# Interface variants of a minibinder against a Lysobacter Hpt domain protein

Target, an Hpt domain protein from Lysobacter (possibly one domain of the full protein): MTIHFPELAKLLENDQNKLQRVVWEFYRSSIKDLRRLEQAAAANEWQSVQRLAQRIQIGCLQLGEHDAANAAAGLAHSSAEFFADAYRQSLPQIVQTLDRAEEFVARGIAERNLPPDSAGVDITRH

Starting minibinder, 66 residues: MLSEKEIERAIERAKKIIKNNPELKETLKEEAEEYLSDEELEEIFNDESSSFFVAVYVLIYRILKN

Predicted starting complex, target first:
């Protein structure tokens, strides 16, 4: 229950500094891709929607977040006719993974804003 | 900087991802080809920062090229 992203942690030999960096990059990239995906759908750019959904899917798979990866795959096949339903169906699972990543990152950010002896969240725990 | 074992694990993970999700090959290939040269790939392996995440991503494309 307390181990975040266990597949990725195993790959990184439980190096918490690397794990924090990878999860941070996943969060930032996925937030941007999701916003760009919404913009692409509004502009009827369905090849861009597919590419952005697949980028999110790849990130989720790398983290071992399989439910979110499946949800992102559902968005990759969208069209003007089906996007609203696909988005409503897929977004909650993607958001759940983003929330877990944000909590993990936010704990690291909060520890970084503490006094210097606790600023290294990946070095020191409180 | 990735250790030899980390690289091996990343390659095996990338192979599994592509095996289970073959439709992702083209997106991964297009992105790697747009962003990285062979020289940049070697530089990424020597960089410890966020380049580790990019290196894992690009190792998938090395498998696809071969």
């Amino acid at each position: 229950m307390t181990i975040h992203f266990p597949e990725l942690a195993k790959l990184l030999e439980n190096d918490q500094n690397k794990l924090q960096r990878v999860v941070w990059e996943f969060y930032r990239s996925s937030i941007k891709d999701l916003r760009r995906l919404e913009q692409a759908a509004a502009a009827n750019e369905w090849q861009s929607v597919q590419r952005l959904a697949q980028r999110i899917q790849i990130g989720c798979l790398q983290l071992g977040e399989h439910d979110a990866a499946n949800a992102a795959a559902g968005l990759a096949h969208s069209s003007a006719e089906f996007f609203a339903d696909a988005y409503r169906q897929s977004l909650p699972q993607i958001v759940q993974t983003l929330d877990r990543a944000e909590e993990f990152v936010a704990r690291g950010i909060a520890e970084r804003n503490l006094p210097p002896d606790s600023a290294g969240v990946d070095i020191t725990r409180h | 900087m990735l250790s030899e074992k980390e690289i091996e694990r990343a390659i095996e993970r990338a192979k599994k991802i592509i095996k289970n999700n073959p439709e992702l090959k083209e997106t991964l290939k297009e992105e790697a080809e747009e962003y990285l040269s062979d020289e940049e790939l070697e530089e990424i392996f020597n960089d410890e920062s966020s380049s580790f995440f990019v290196a894992v991503y690009v190792l998938i494309y090395r498998i696809l090229k071969n």

The site is mostly helical. One side holds target Leu11 among the charged target residues Glu7, Glu13 and Lys18, and faces binder helix 1. The other holds target Ile58 and Leu61, bordered by target Gln54, Arg55, Gln57 and Gln62, and meets binder helix 2 and the end of helix 1.

All structures and outcomes here come from computational predictions of the interface, not from binding measurements. Each variant is compared with the working design, the best one up to that point. Target residues are always marked as such, and all others belong to the binder.

## Helix 1 and the loops

The first variant is Arg9Lys+Lys25Ala+Ile60Ala+Asn66Ser. Arg9 lies against target Leu11 and Glu13, hydrogen-bonding to the leucine's backbone and forming a salt bridge with the glutamate. Ile60 grazes target Gln62, while Lys25 and Asn66 have no lasting contact. The predicted effect is positive, and all four swaps enter the working design.

Lys9 keeps the salt bridge and the contact with target Leu11 but loses the hydrogen bond. The binder shifts, bringing Ser51 against target Arg21, Phe52 against target Leu8 and Phe53 against target Glu25. This wider footprint may explain the gain, though no single swap can be credited.

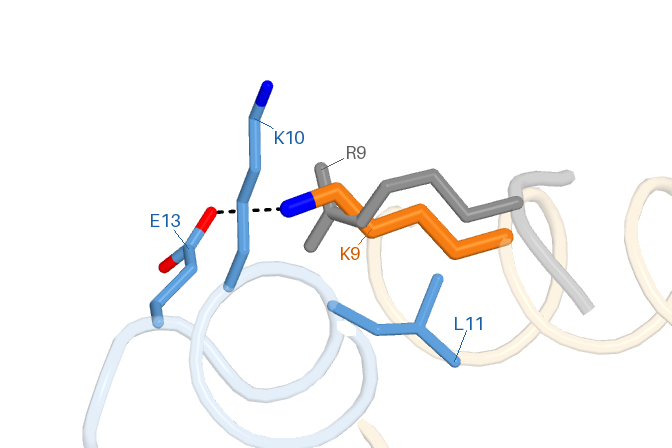
Arg9Lys near target Lys10, Leu11 and Glu13, with the old side chain in gray, the new one in orange and target residues in blue. The close-ups each come from a single predicted structure, whose polar contacts are dashed; the discussion ignores those that don't recur across predictions.

Met1Glu+Ser51Glu alters Met1, which brushes target Lys18, and Ser51, which rests against target Arg21. The variant ranks worse and has no reliable placement on the target. Both glutamates might seem suited to their basic neighbors, but Glu51 could also be repelled by nearby target Glu25.

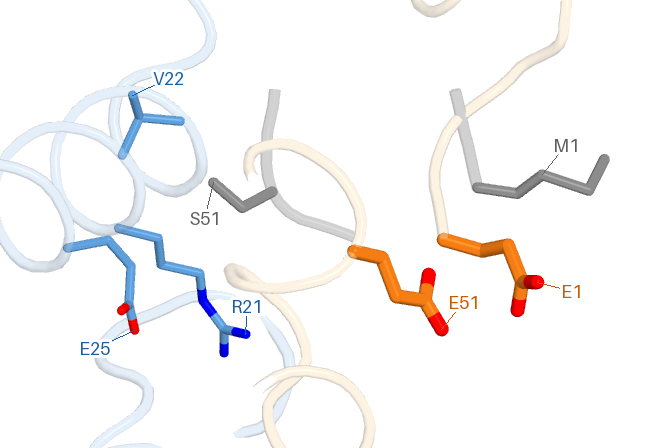
Met1Glu+Ser51Glu, shown with target Arg21, Val22 and Glu25.

## Helix 4 and the faces of helices 1 and 2

Ile17Arg+Phe52Met+Phe53Tyr+Tyr57Phe changes a largely nonpolar surface. Ile17 contacts target Leu61 and Gln62; Phe52 meets target Leu8, Leu11, Leu12 and Val22; and Tyr57 leans on target Ile58. Phe53 sits in a pocket formed by target Val22, Glu25, Phe26, Gly59 and Gln62. The calculation strongly disfavors the variant and finds no dependable binding mode. A charge against target Leu61 or a hydroxyl in the pocket could each be costly to bury.

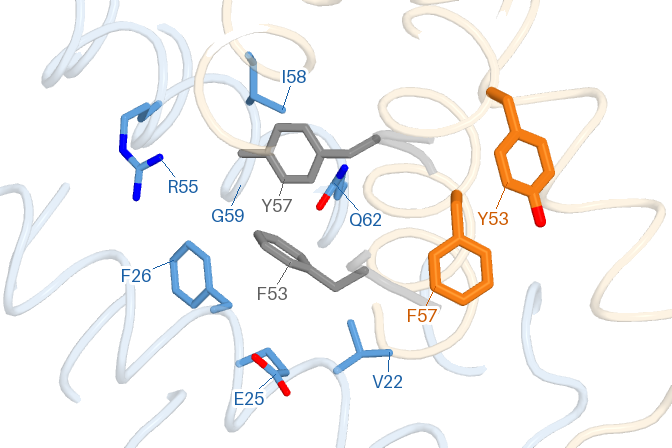
Phe53Tyr+Tyr57Phe overlaid on the earlier pose, with target Val22, Phe26, Ile58 and Gln62.

Ile17Glu+Phe53Trp puts an acid at the contact with target Leu61 and Gln62 and enlarges the ring beside target Phe26 and Gly59. The predicted effect is strongly negative, and the binder's position becomes uncertain. Tryptophan may overfill the pocket, and glutamate is a poor partner for leucine.

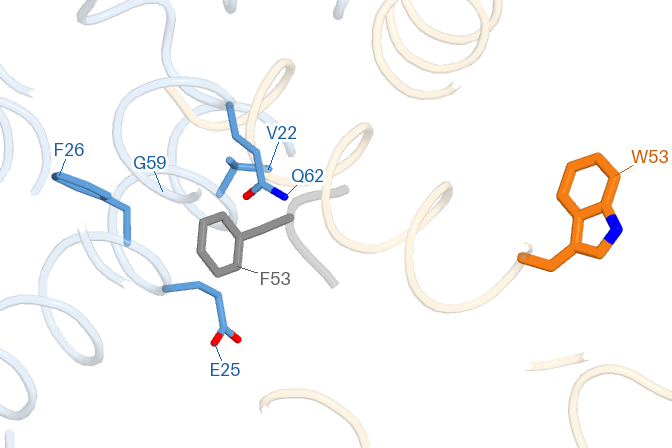
Phe53Trp overlaid on the earlier pose, among target Val22, Glu25, Phe26, Gly59 and Gln62.

Leu24Tyr+Phe53Ser shrinks the pocket residue and enlarges Leu24, which lies across target Gln54, Gln57 and Ile58. This variant ranks far worse, with no trustworthy model of the complex. Serine would probably leave the pocket unfilled, while tyrosine may crowd the target helix.

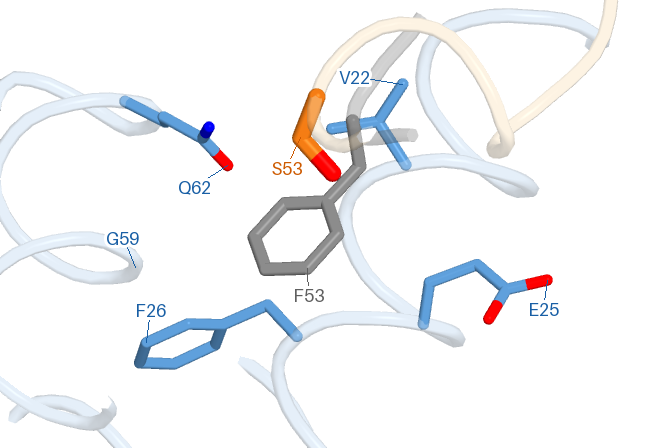
Phe53Ser on the earlier pose, with target Val22, Phe26 and Gly59.

Arg13Asp+Glu23Asp+Glu31Leu+Phe53Leu combines a pocket swap with changes to charged residues. Arg13 pairs with target Glu7 and hydrogen-bonds to the backbone of target Leu61 and Gln62. Glu31 pairs with target Arg55, and Glu23 skims target Gln54 and Gln57. The variant underperforms badly in silico and cannot be placed with confidence. Possible causes include an acid facing target Glu7, the removed salt bridge to target Arg55 and the missing ring.

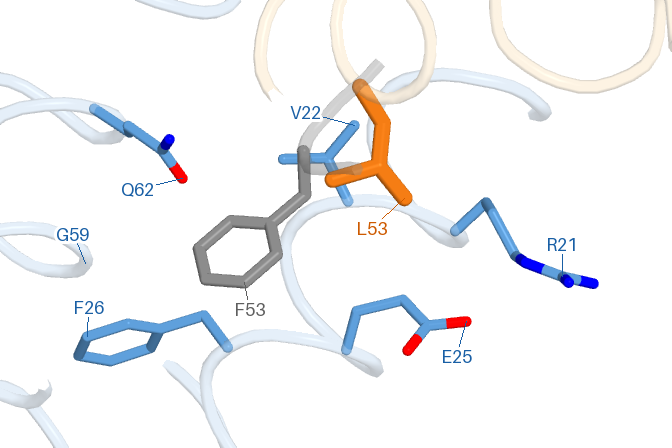
Phe53Leu superposed on the earlier pose, with target Val22, Glu25, Phe26 and Gln62.

## Helix 2 and the loop before it

In Asn21Phe+Leu24Phe+Glu31Tyr+Glu34Gln, aromatic rings replace Leu24 on target Ile58, Glu31 on target Arg55, and Asn21, which just reaches target Gln57 and Leu61. Glu34 has only a glancing contact with target Arg51. The modelled interaction gets much weaker, and no clear binding geometry emerges. The added bulk may keep helix 2 from lying close to the target.

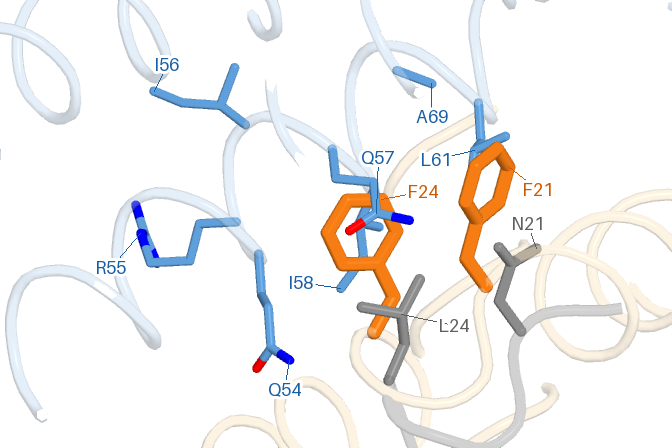
Asn21Phe+Leu24Phe on the earlier pose, facing target Gln54, Gln57, Ile58 and Leu61.

Asn21His+Arg62Phe changes the same loop residue near target Gln57 and Leu61, together with Arg62, which has no stable target contact. The variant ranks better and becomes the working design. His21 settles against target Leu61, and the Phe53 backbone gains a hydrogen bond to target Gln62, although Phe52 leaves target Leu8. Fuller coverage of target Leu61 is a plausible cause. Phe62 stays out of contact but could contribute indirectly.

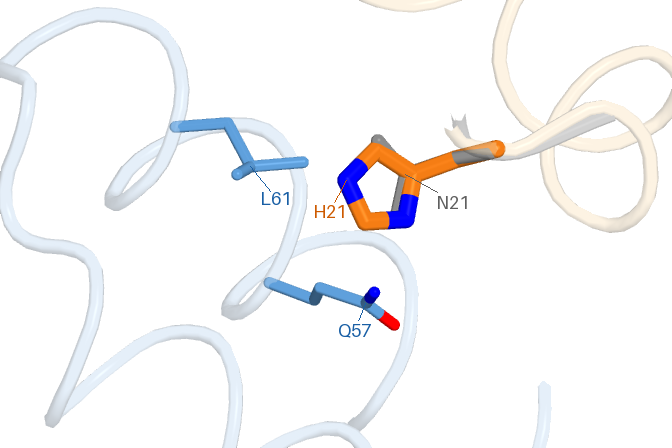
Asn21His beside target Gln57 and Leu61.

## The charged rim and neighboring positions

Lys5Gln+Lys9Arg+Glu31Ala+Glu48Tyr involves the salt bridges from Lys5 and Lys9 to target Glu13 and from Glu31 to target Arg55. Glu48 has no regular partner on the target. The calculation disfavors this combination.

Arg9 keeps its salt bridge, but Gln5 and Ala31 hardly reach their former partners. The binder shifts and, despite some new helix 1 contacts, loses Ser51's hydrogen bond to target Glu25 and part of the packing of Phe52 and Phe53. The missing charge pairs may have helped hold it in position.

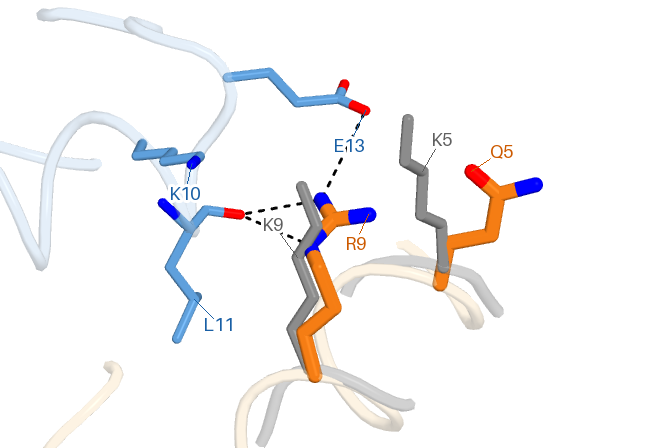
Lys5Gln+Lys9Arg with target Lys10, Leu11 and Glu13.

Ile17Asp+Glu31Gln replaces the isoleucine on target Leu61 and neutralizes the partner of target Arg55. The modelled interaction gets weaker. Asp17 scarcely meets the leucine, and Gln31 touches the arginine without a salt bridge. The binder also moves, losing hydrogen bonds from Lys9 and Ser51. Either reduced nonpolar contact or the lost charge pair could be responsible.

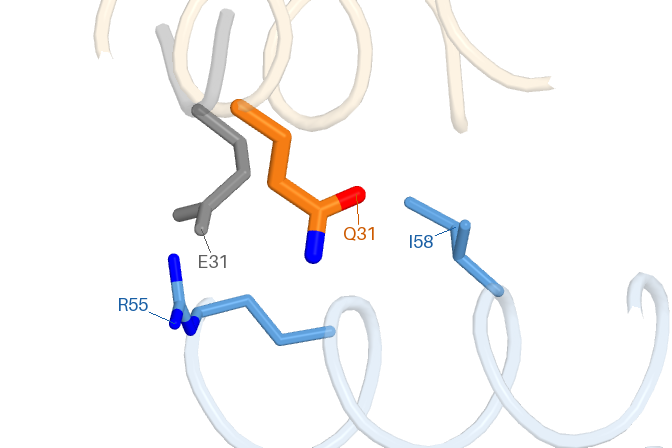
Glu31Gln next to target Arg55 and Ile58.

Glu34Tyr+Phe53Gln changes Glu34, now at the fringe of target Arg55, and the ring against target Phe26 and Gly59. The variant ranks far worse, and its orientation is unresolved. Since Glu34 makes so little contact, a polar amide in the partly nonpolar pocket is the likelier cause.

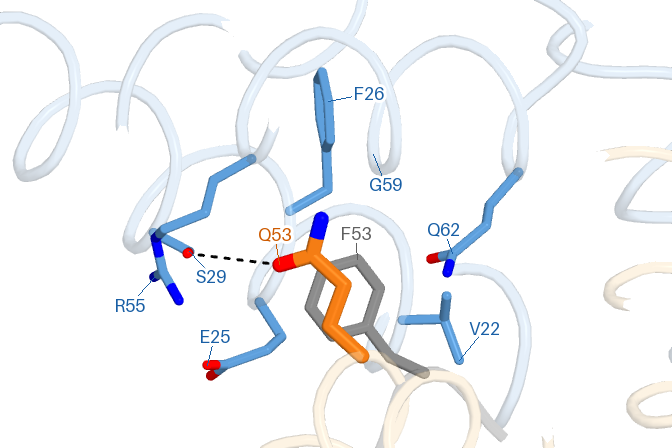
Phe53Gln with target Val22, Glu25, Phe26, Gly59 and Gln62.

Lys9Phe+Leu28Trp+Glu30Phe+Phe53Leu spans the site. Lys9 contacts target Leu11 and Glu13, Leu28 rests on target Ile58, Glu30 pairs with target Arg51, and Phe53 occupies the pocket. The predicted effect is strongly negative, leaving no reliable complex to inspect. Crowding by the new rings and poorer filling of the pocket are both possible.

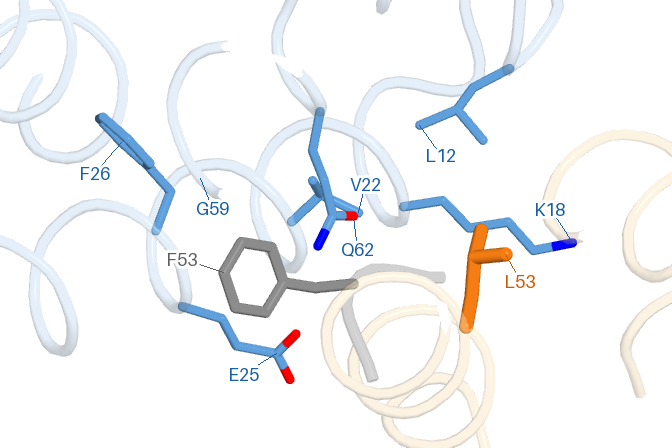
Phe53Leu laid onto the earlier pose, with target Leu12, Val22, Phe26 and Gln62.

Thr27Ile+Ser49Val removes two hydroxyl groups. Thr27 hydrogen-bonds to target Gln54 and also contacts target Arg55 and Ile58, while Ser49 grazes target Arg21. The variant is heavily disfavored by the calculation. Ile27 meets target Arg51 and Gln54 without the hydrogen bond, and Val49 only brushes target Glu25. Lys9 and Ser51 lose hydrogen bonds too, and Phe52 leaves target Leu12. Threonine's small polar side chain may help seat helix 2, though the loop swap could share the blame.

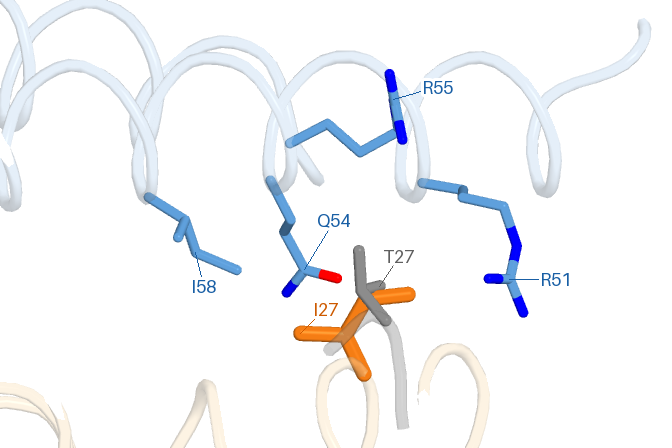
Thr27Ile among target Arg51, Gln54, Arg55 and Ile58.

Asp47Ile is a single swap at a loop position with no persistent target contact. It ranks far worse. Ile47 makes no steady contact either, yet the binder shifts. Helix 1 gains some packing, while Lys9 and Ser51 lose hydrogen bonds and Phe53 leaves target Val22. Direct contacts do not explain the result; aspartate may help shape the loop leading into helix 4.

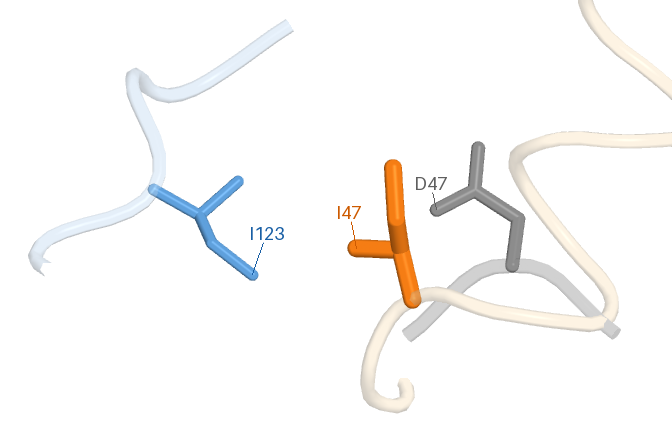
Asp47Ile with target Ile123, the old binder laid onto the new pose.

## The surface around target Gln62

Arg13Leu replaces the arginine that forms a salt bridge with target Glu7 and hydrogen-bonds to the backbone of target Leu61 and Gln62. The modelled interaction gets much stronger, and the swap joins the working design.

Leu13 nestles against target Leu11 and Gln62. The arginine's polar bonds disappear, as do Lys9's hydrogen bond and salt bridge. A likely explanation is that those bonds poorly repay the cost of stripping water from a flexible, charged side chain, whereas leucine buries nonpolar surface cheaply.

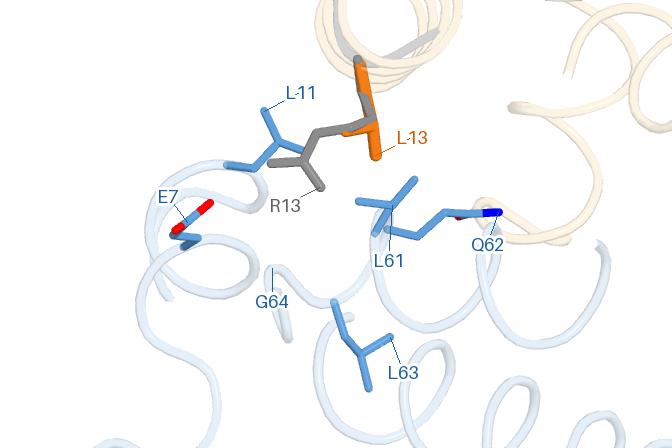
Arg13Leu with target Glu7, Leu11, Leu61 and Gln62.

Tyr57Val shortens the helix 4 residue that leans on target Ile58. It underperforms by a wide margin in silico. Val57 only skims target Ile58 and Gln62, suggesting that nonpolar character is insufficient here without the reach of a larger side chain.

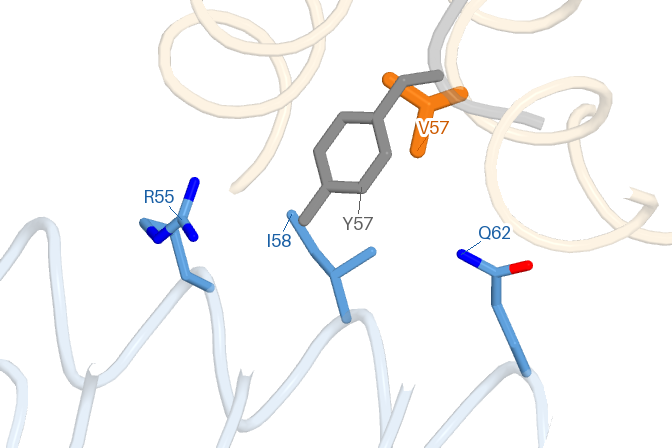
Tyr57Val facing target Arg55, Ile58 and Gln62.

Lys16Glu+Glu23Lys reverses two peripheral charges. Lys16 lightly touches target Glu7, and Glu23 does the same with target Gln54 and Gln57. The predicted effect is strongly negative. Glu16 has no lasting contact, and Lys23 just reaches target Gln54 and His77. Such small contact changes do not account for the loss, though longer-range repulsion, for example from target Glu7, might contribute.

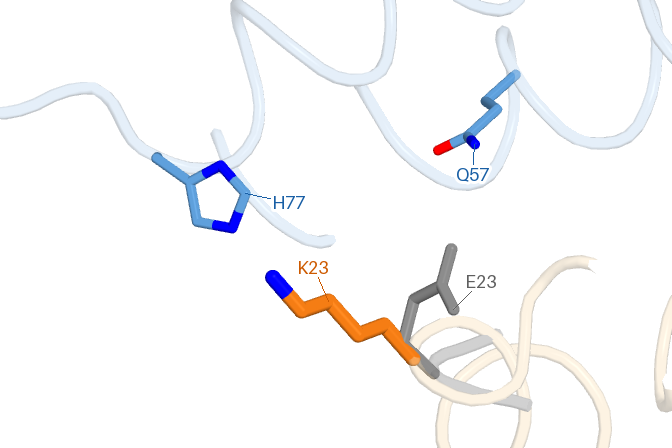
Glu23Lys near target Gln57 and His77.

Lys9Arg+Glu30Ala+Phe52Tyr+Phe53Met alters Lys9 on target Leu11, the Glu30 salt bridge to target Arg51, Phe52 on target Leu11, Leu12 and Val22, and the pocket residue. The variant ranks worse.

Arg9 adds a hydrogen bond to the backbone of target Lys10, but Ala30 loses the salt bridge and Tyr52 leaves target Leu11. Met53 stays against target Glu25, Phe26 and Gln62, without the contact to target Gly59 or the backbone hydrogen bond. Methionine may therefore be a partial substitute for the ring.

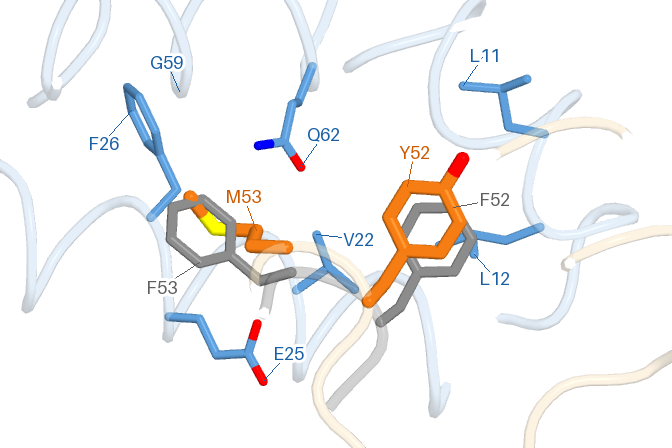
Phe52Tyr+Phe53Met with target Leu11, Leu12, Val22, Phe26 and Gly59.

Leu24Val+Leu28Asp+Phe52Leu+Phe53Thr replaces both leucines on target Ile58, the ring on target Leu11, Leu12 and Val22, and the ring in the pocket. The calculation strongly disfavors it and yields no credible placement. Smaller or more polar side chains probably remove too much of the hydrophobic center.

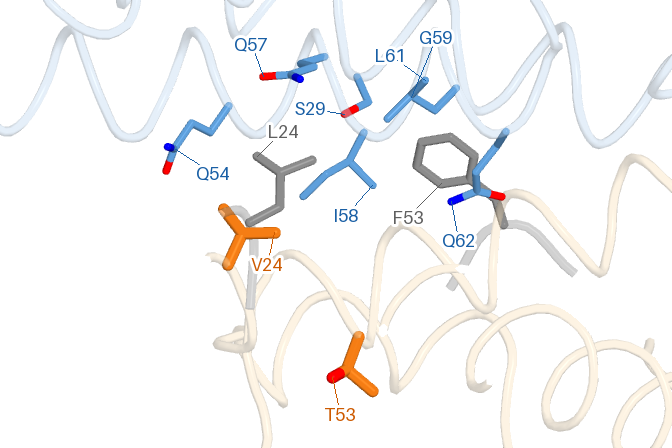
Leu24Val+Phe53Thr on the earlier pose, with target Gln54, Gln57, Ile58, Gly59 and Gln62.

## The whole interface

The best design overall is: MLSEKEIEKAIELAKKIIKNHPELAETLKEEAEEYLSDEELEEIFNDESSSFFVAVYVLAYFILKS

It carries Arg9Lys+Arg13Leu+Asn21His+Lys25Ala+Ile60Ala+Arg62Phe+Asn66Ser. It ranks far better than the starting design, and its interface is predicted with confidence.

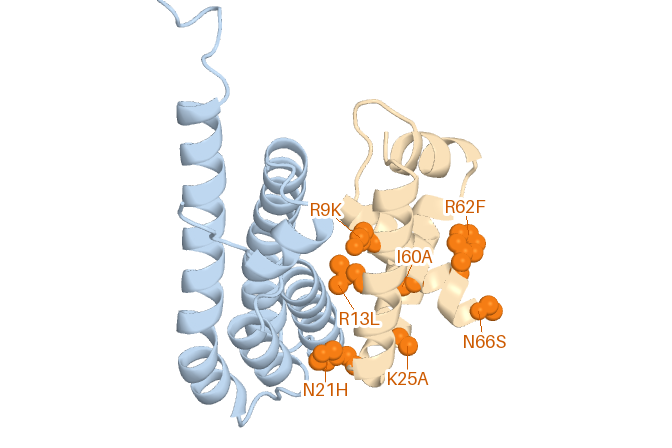
The final complex, with the target in pale blue, the binder in pale orange and side chains that differ from the start as orange spheres.

The predictions favor a hydrophobic center. Single swaps support leucine over arginine at position 13, against target Leu11 and Gln62, and tyrosine over valine at position 57, against target Ile58. Combined swaps give less direct support for Ile17 and His21 on target Leu61, Leu24 and Leu28 on target Ile58, and Phe52 on target Leu11, Leu12 and Val22. Every variant that replaces Phe53 beside target Phe26 and Gly59 is disfavored, although none changes it alone.

Around this center, the predictions favor matched polar groups: Thr27 toward target Gln54, Ser51 toward target Glu25, Glu30 and Glu31 toward target Arg51 and Arg55, and Lys5 toward target Glu13. These preferences also rest on combined swaps. The calculations argue against charges on the nonpolar patches, several bulky rings along helix 2, reversing the charges at positions 16 and 23 together, and isoleucine in place of Asp47, even though that loop position has no steady contact with the target.